# An antibody Fv against a Corynebacterium phocae DUF3892 protein

The surface covered by this Fv comprised a helix, the loop leading into it and a stretch near the N terminus of the target, a DUF3892 domain-containing protein from Corynebacterium phocae. All structures and outcomes were computed, with each substitution's effect inferred from a predicted interface and never measured.

Target sequence: MHMKNMTGNTTNWAADLIEGDTQQGRIVSIQRPEGHLVRAKIGGKTHEMTSEKGQAFNMDTITDWVRTLPAQ

Starting Fv: VH: EVQLVESGGGLMRPGGSLKLSCAASGFNFNDYSMSWVRQTPEKRLEWVAYIYADGKFTYYADTEKGRFTISRDNAKNTLYLQLSSLKIEDTAMYYCVRNIYSRDRYAYWGQGTSVTVSS VL: DIKMTQSPSSMYASLGERVTFTCKASQDIKRLVSWFQQRPGKSPKTLIYRGDKLADGVPSRFSGSGSGQDYSLTISSLEYEDMGVYFCLQYPINPGTFGGGTKLELK

This is the structural model for those sequences.
Amino acid sequence: MHMKNMTGNTTNWAADLIEGDTQQGRIVSIQRPEGHLVRAKIGGKTHEMTSEKGQAFNMDTITDWVRTLPAQ
Amino acid sequence: EVQLVESGGGLMRPGGSLKLSCAASGFNFNDYSMSWVRQTPEKRLEWVAYIYADGKFTYYADTEKGRFTISRDNAKNTLYLQLSSLKIEDTAMYYCVRNIYSRDRYAYWGQGTSVTVSS
Amino acid sequence: DIKMTQSPSSMYASLGERVTFTCKASQDIKRLVSWFQQRPGKSPKTLIYRGDKLADGVPSRFSGSGSGQDYSLTISSLEYEDMGVYFCLQYPINPGTFGGGTKLELK
Repeated sequence: MHMKNMTGNTTNWAADLIEGDTQQGRIVSIQRPEGHLVRAKIGGKTHEMTSEKGQAFNMDTITDWVRTLPAQ
Repeated sequence: EVQLVESGGGLMRPGGSLKLSCAASGFNFNDYSMSWVRQTPEKRLEWVAYIYADGKFTYYADTEKGRFTISRDNAKNTLYLQLSSLKIEDTAMYYCVRNIYSRDRYAYWGQGTSVTVSS
Repeated sequence: DIKMTQSPSSMYASLGERVTFTCKASQDIKRLVSWFQQRPGKSPKTLIYRGDKLADGVPSRFSGSGSGQDYSLTISSLEYEDMGVYFCLQYPINPGTFGGGTKLELK
């Protein structure tokens, strides 16, 4: 699974989740004072990871996490 | 064989500017995020700047924000660091680093290029 | 920023001795720690990534362990070529942060 069609800025972005040529869902990434929320919705299932307060994941961490997500 | 070769270091006066380059070979440069890391005369390692593989996301250490610009040319397999408004505390060995990208990959370091800022 | 604290700042050891370096993170980093060796006059070289994985060409006498906030690098039997400074790094949380290093000297 990989990300495509990324929009937004460093602190607030979204992208499509792609497996092969098929869109599987969407991912959003929101940096907030209470922690960095990364949420992927694939079909009816929601997958999340969050950081501690005041922290943000680097893009490589998010990219690696997306690779582990199951396709529909 | 992965190779990272930095160049462009030198002796500068405070307030000066300098552009560092890193020529990469032996791997698919476009697949990796890259960083500049510096080692001070006190031997402390400090992360200076980061750039994502596609060049769209960058991150700078707070102390360098606004003075340094990281960039990459994926067609030329080259990473850059533009240093501006140099200060004496910017004196360090500057390393080009291929970042830890995935579960089966690890950081690879160049040989470094020396920057000395003195009046 | 996540603080990485290495101790001790320096140590002396004899050839063949078991040597352990420690690194404490200011929060749980989920074993996403790397260890680097810097030999005198050389650039840093990756020894261990993701807590316990050996980089290519690294001798099996090196091992990494730990979880949560507490991590270790061990040399099972010290060799002359192991002299240098050892650093830990957390990377997954921006900014990546290094420990202060531990200098290893032979007796």

Binder residues are marked VH or VL, and numbering is sequential along each chain. At the start, VH met target M6 and T10 and the helix at M59, D60, T63 and R67. CDR-L3 lay along target Q55 to N58 and reached D60 and T61. Each trial was built on and compared with the reference, the best design up to that point.

## CDR-H3 and the target helix

In trial 1, VH Y101N with VH R103K left predicted binding about where it was, and the reference stood. The CDR-H3 tyrosine had hydrogen-bonded to and packed against target R67, whereas asparagine found no stable partner. VH K103 only grazed R67, as the arginine had grazed target D64. VH S102 took up packing on R67, which may have compensated.

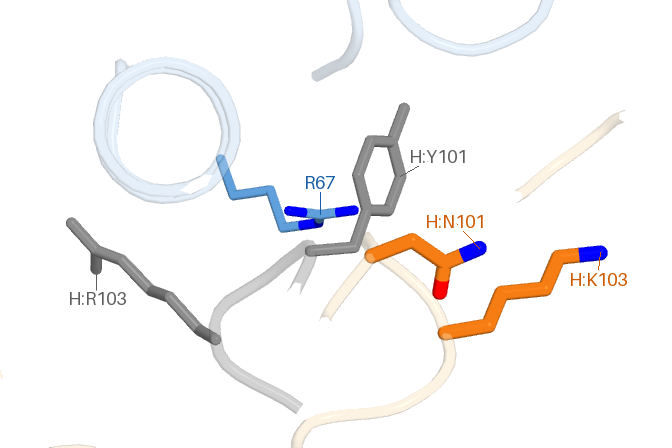
VH Y101N and R103K near target R67, with the old binder overlaid on the new pose, old side chains gray, new ones orange and target residues blue. Each close-up shows one of several predicted models, with close polar atoms joined by dashes; a bond that most other predictions lack is treated as absent in the text.

## CDR-L3 beside target F57

In trial 2, VL P92L made the modelled complex much tighter and became the reference. Proline had packed against target T61. Leucine kept the backbone hydrogen bond to target N58 and lay against target F57, while VL L32 and Y91 picked up contacts with T61. A branched hydrocarbon suits an aromatic ring, and this pairing probably drove the gain.

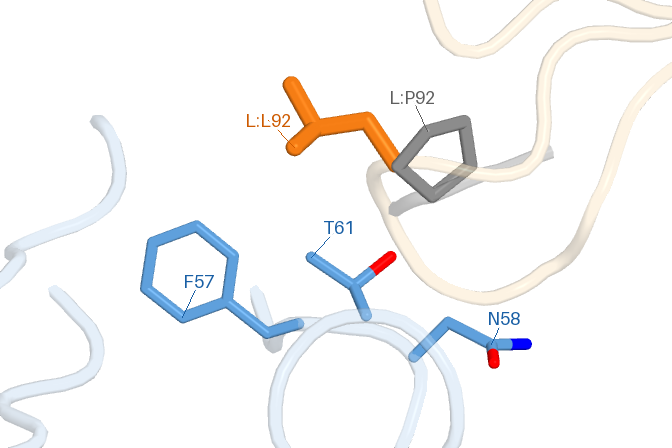
VL P92L with target F57, N58 and T61.

In trial 3, VL L92S was predicted to be a far weaker binder and was dropped. Serine preserved the backbone bond to target N58 but lost the packing on target F57, and VH Y52 lost target M59. This supported the inference that leucine's nonpolar bulk mattered.

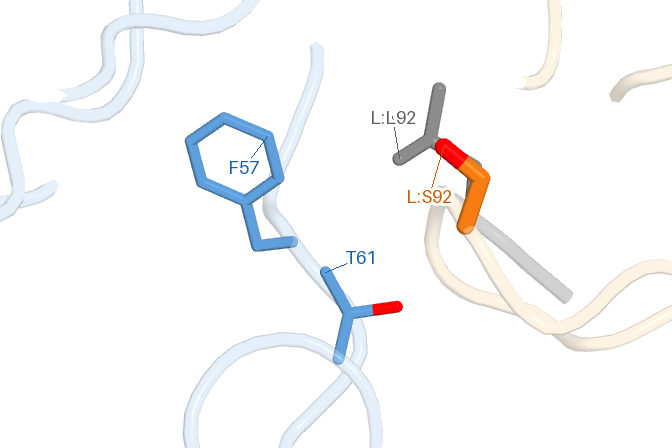
VL L92S with target F57 and T61.

## The VH contacts around target M59 and D60

In trial 4, VH Y50D with VH Y52F sharply reduced computed affinity. VH Y50 had packed against target M59 and D60 and hydrogen-bonded to D60, but aspartate merely brushed target N58. Its CDR-H2 neighbor, VH F52, kept M59 and lost target M6. Replacing a ring with a negative charge near D60 was a plausible cause, though neither substitution was tested alone.

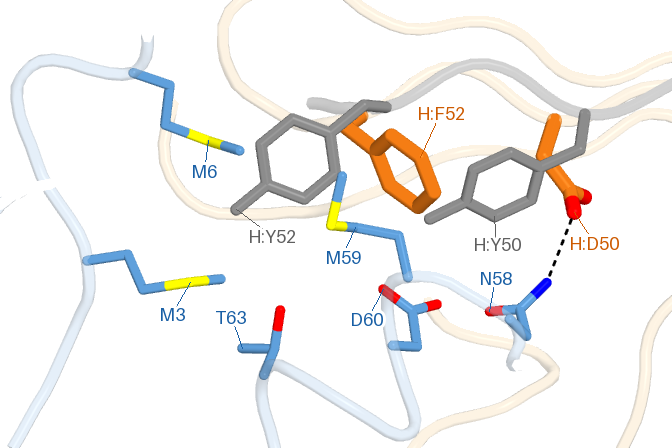
VH Y50D and Y52F with target M3, M6, N58, M59, D60 and T63.

In trial 5, the variant with VH T58V and VH N99Y was expected to bind less tightly than the reference. In CDR-H2, valine grazed target T10 just as threonine had. In CDR-H3, tyrosine packed against target D60 just as asparagine had. The contacts did not explain the decline.

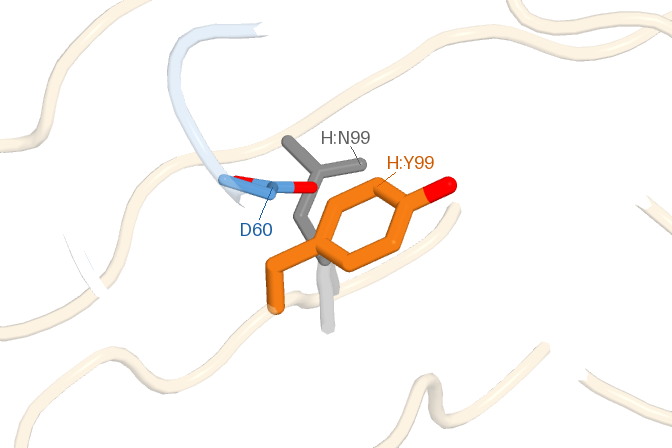
VH N99Y beside target D60, with the old binder overlaid on the new pose.

## VL along target Q55 to T61

In trial 6, VL L32H with VL N94D improved affinity in silico, and both were carried forward in the new reference. Histidine in CDR-L1 packed against target T61, as leucine had. Aspartate in CDR-L3 kept asparagine's backbone bond to target A56, along with its hydrogen bond and packing with target N58. A carboxylate may accept a stronger hydrogen bond from N58, but the contacts were unchanged and neither substitution could be credited alone.

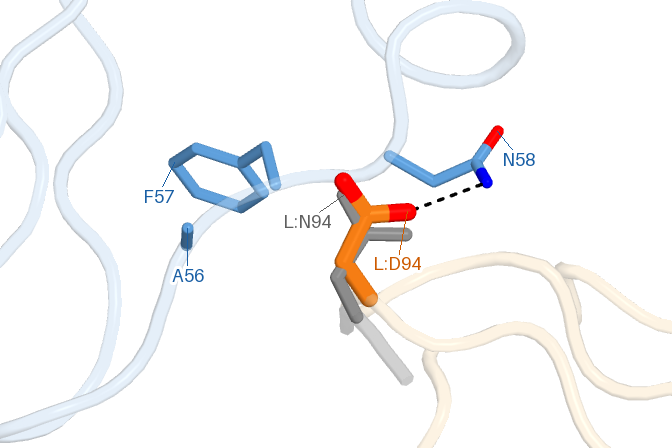
VL N94D with target A56, F57 and N58.

In trial 7, VL G96Y weakened the modelled complex and was not kept. The CDR-L3 glycine had scarcely reached target N58, whereas tyrosine packed against and hydrogen-bonded to both N58 and D60. VH I100, however, lost target T63. The added ring may have disturbed the neighboring fit by more than its own contacts repaid.

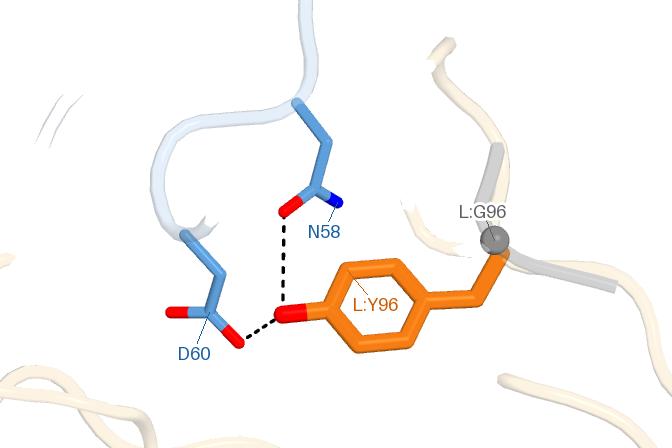
VL G96Y with target N58 and D60.

In trial 8, VH Y52F with VL I93Y gave a weaker predicted binder. VH F52 kept target M6 and added M59, while VL Y93 extended isoleucine's packing on target Q55 and F57 to S51 and A56. Meanwhile, VH N99 lost target D60, and VH I100 lost T63 and D64. These local gains may have come at the expense of CDR-H3's hold on the helix.

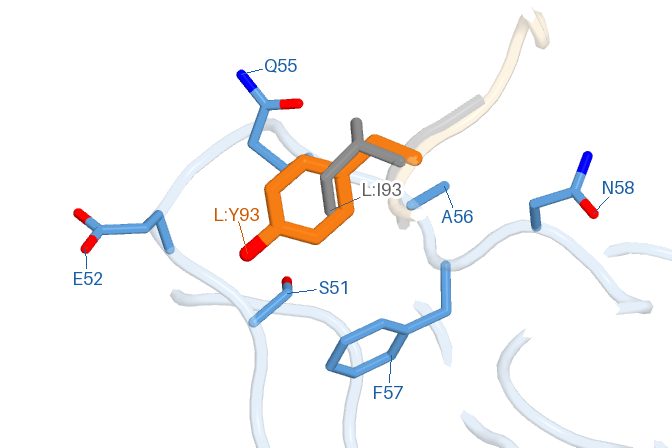
VL I93Y with target S51, E52, Q55, A56, F57 and N58.

## The helix face around target D64

In trial 9, VH I100V shifted predicted binding unfavorably. The CDR-H3 isoleucine had spanned target D60, T63 and D64, but valine, one carbon shorter, reached only D60. That extra reach along the helix apparently mattered.

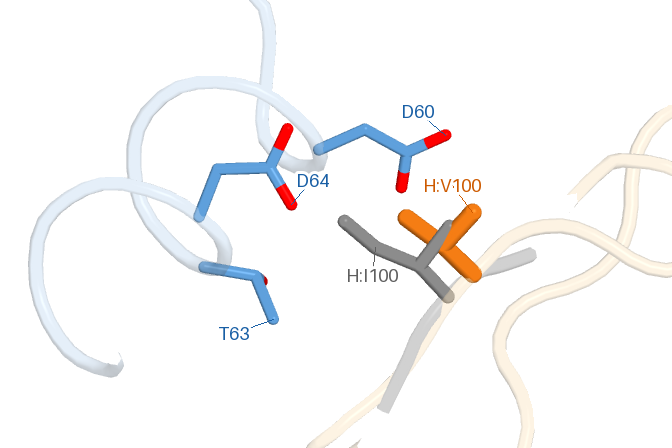
VH I100V with target D60, T63 and D64.

In trial 10, the variant with VH I100L and VL Y91H was expected to bind less tightly than the reference. Leucine only skimmed target D60, while histidine kept tyrosine's backbone bond to target T61. VH R103 gained a backbone bond to target D64, but VH N99 lost D60 and VH Y101 lost its packing on target H2. Together with the valine result, this suggested that isoleucine's shape counted, although VL H91 may have contributed to the loss.

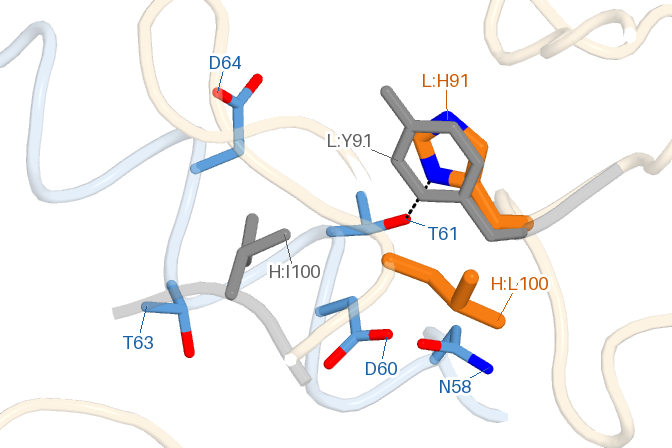
VH I100L and VL Y91H with target N58, D60, T61, T63 and D64.

In trial 11, VH R103W with VL R50Q lowered affinity in silico. VH R103 had only grazed target R67, and tryptophan made no lasting contact. VL R50, in CDR-L2, had packed against target D64 and formed a salt bridge with it, and neutral glutamine did neither. Losing the charge pair was the likelier cause, though it was not isolated.

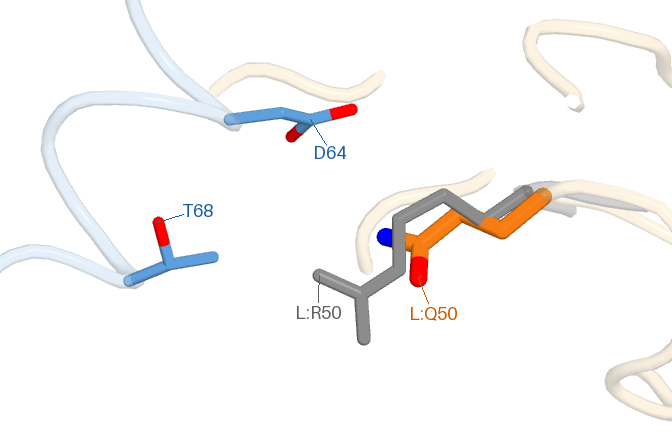
VL R50Q with target D64 and T68.

## CDR-H2 near target M6

In trial 12, VH D54L weakened the modelled complex. Aspartate had lain at the fringe of target M6, and leucine made no stable contact. VH S33 and Y50 gained contacts with target D60, but VH N99 and I100 lost theirs, and VH F57 lost target G8. The effect seemed indirect, perhaps through the shape of CDR-H2.

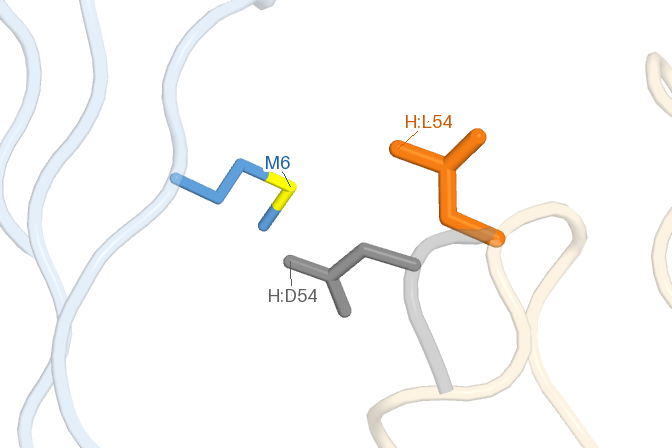
VH D54L near target M6.

In trial 13, VH Y52D was predicted to be a far weaker binder. Tyrosine had packed against target M6, whereas aspartate had no steady partner. Methionine's nonpolar side chain suits an aromatic face and offers little to a short carboxylate, which probably explained the loss.

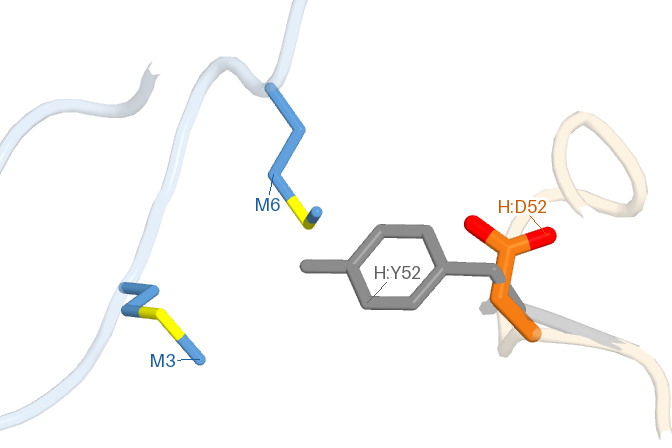
VH Y52D with target M3 and M6.

## CDR-L3 along the target loop

In trial 14, VL I93H shifted computed binding sharply for the worse. Histidine kept isoleucine's packing on target Q55 and F57, added S51 and A56, and hydrogen-bonded to Q55 and the A56 backbone. These contacts did not account for the result. As with tyrosine, a ring may have fitted less well than an aliphatic side chain.

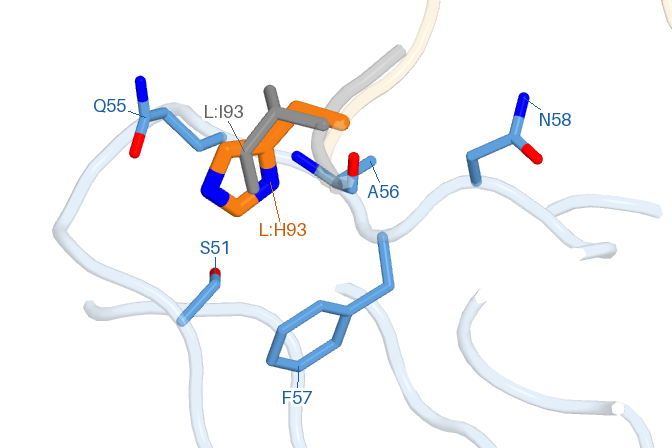
VL I93H with target S51, Q55, A56, F57 and N58.

In trial 15, the variant with VH D54W and VL L92H was expected to bind far less tightly. Tryptophan lost aspartate's faint contact with target M6. Histidine only brushed target F57 and N58, giving up leucine's packing and backbone bond. The pose shifted, with VH Y101 moving onto N58 and D60. This fitted a preference for leucine at VL 92, though either substitution could have moved the binder.

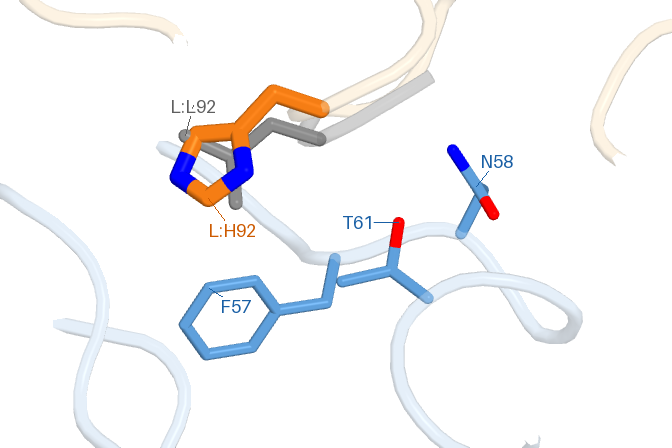
VL L92H with target F57, N58 and T61.

## The target's N-terminal stretch and helix

In trial 16, VH F57G with VH N99H caused a steep decline in computed affinity. The CDR-H2 phenylalanine had covered target M6, G8, N9 and W13, while glycine barely reached M6. Histidine kept asparagine's packing on target D60 and added a hydrogen bond, but VH I100 lost its packing along the helix. Both the missing ring and the disturbed CDR-H3 could have contributed.

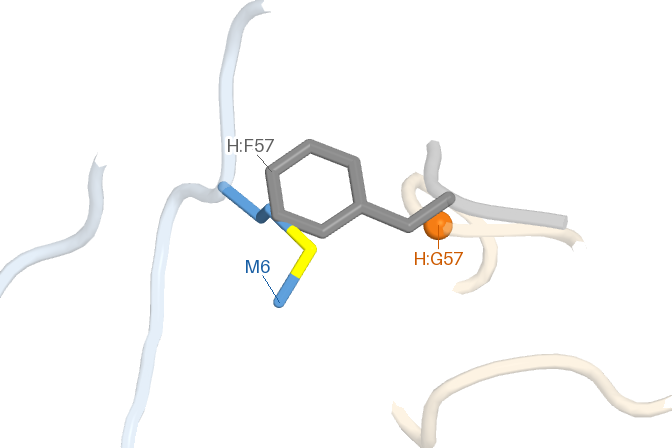
VH F57G near target M6, with the old binder overlaid on the new pose.

In trial 17, VH Y101K with VL R50P weakened the predicted complex. In this reference, VH Y101 packed against and hydrogen-bonded to target H2, whereas lysine sat near the like charge of target R67. Proline removed the VL salt bridge to target D64. Both changes looked electrostatically unfavorable, but their shares could not be separated.

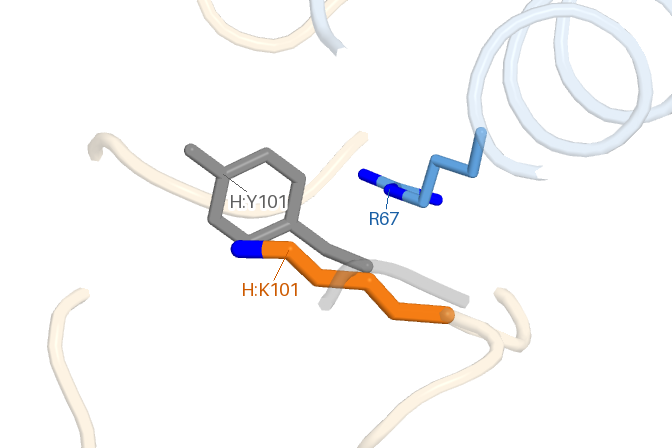
VH Y101K near target R67, with the old binder overlaid on the new pose.

## What the target surface favors

The best design came from trial 6 and carried VL L32H, P92L and N94D. Its interface was modelled with confidence, and it was predicted to bind far better than the start.

Final Fv: VH: EVQLVESGGGLMRPGGSLKLSCAASGFNFNDYSMSWVRQTPEKRLEWVAYIYADGKFTYYADTEKGRFTISRDNAKNTLYLQLSSLKIEDTAMYYCVRNIYSRDRYAYWGQGTSVTVSS VL: DIKMTQSPSSMYASLGERVTFTCKASQDIKRHVSWFQQRPGKSPKTLIYRGDKLADGVPSRFSGSGSGQDYSLTISSLEYEDMGVYFCLQYLIDPGTFGGGTKLELK

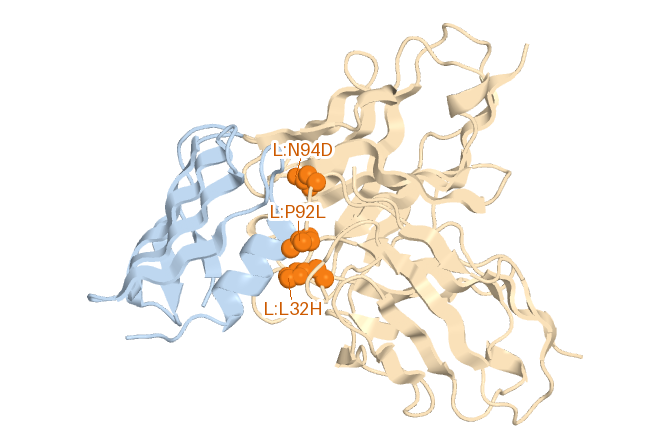
The final complex, with the target pale blue, the binder pale orange and side chains differing from the start as orange spheres.

Along the target loop, the predictions favored aliphatic side chains against target F57, with leucine at VL 92 and isoleucine at VL 93. Backbone bonds from VL 92 and 94 held target N58 and A56. VL H32 and D94 were favored as a pair.

On the helix, they favored isoleucine at VH 100 across target D60, T63 and D64. Less directly, from paired substitutions, they supported arginine at VL 50 opposite D64 and tyrosine at VH 50 against M59. Around target M6, they favored aromatic cover from VH Y52 and probably VH F57.

The predictions argued against aspartate in place of the CDR-H2 tyrosines, polar side chains at VL 92, rings at VL 93 or 96, leucine or tryptophan at VH 54, and possibly lysine at VH 101 beside target R67. Extra contacts alone were a poor guide, especially when they coincided with CDR-H3 losing its packing on the helix.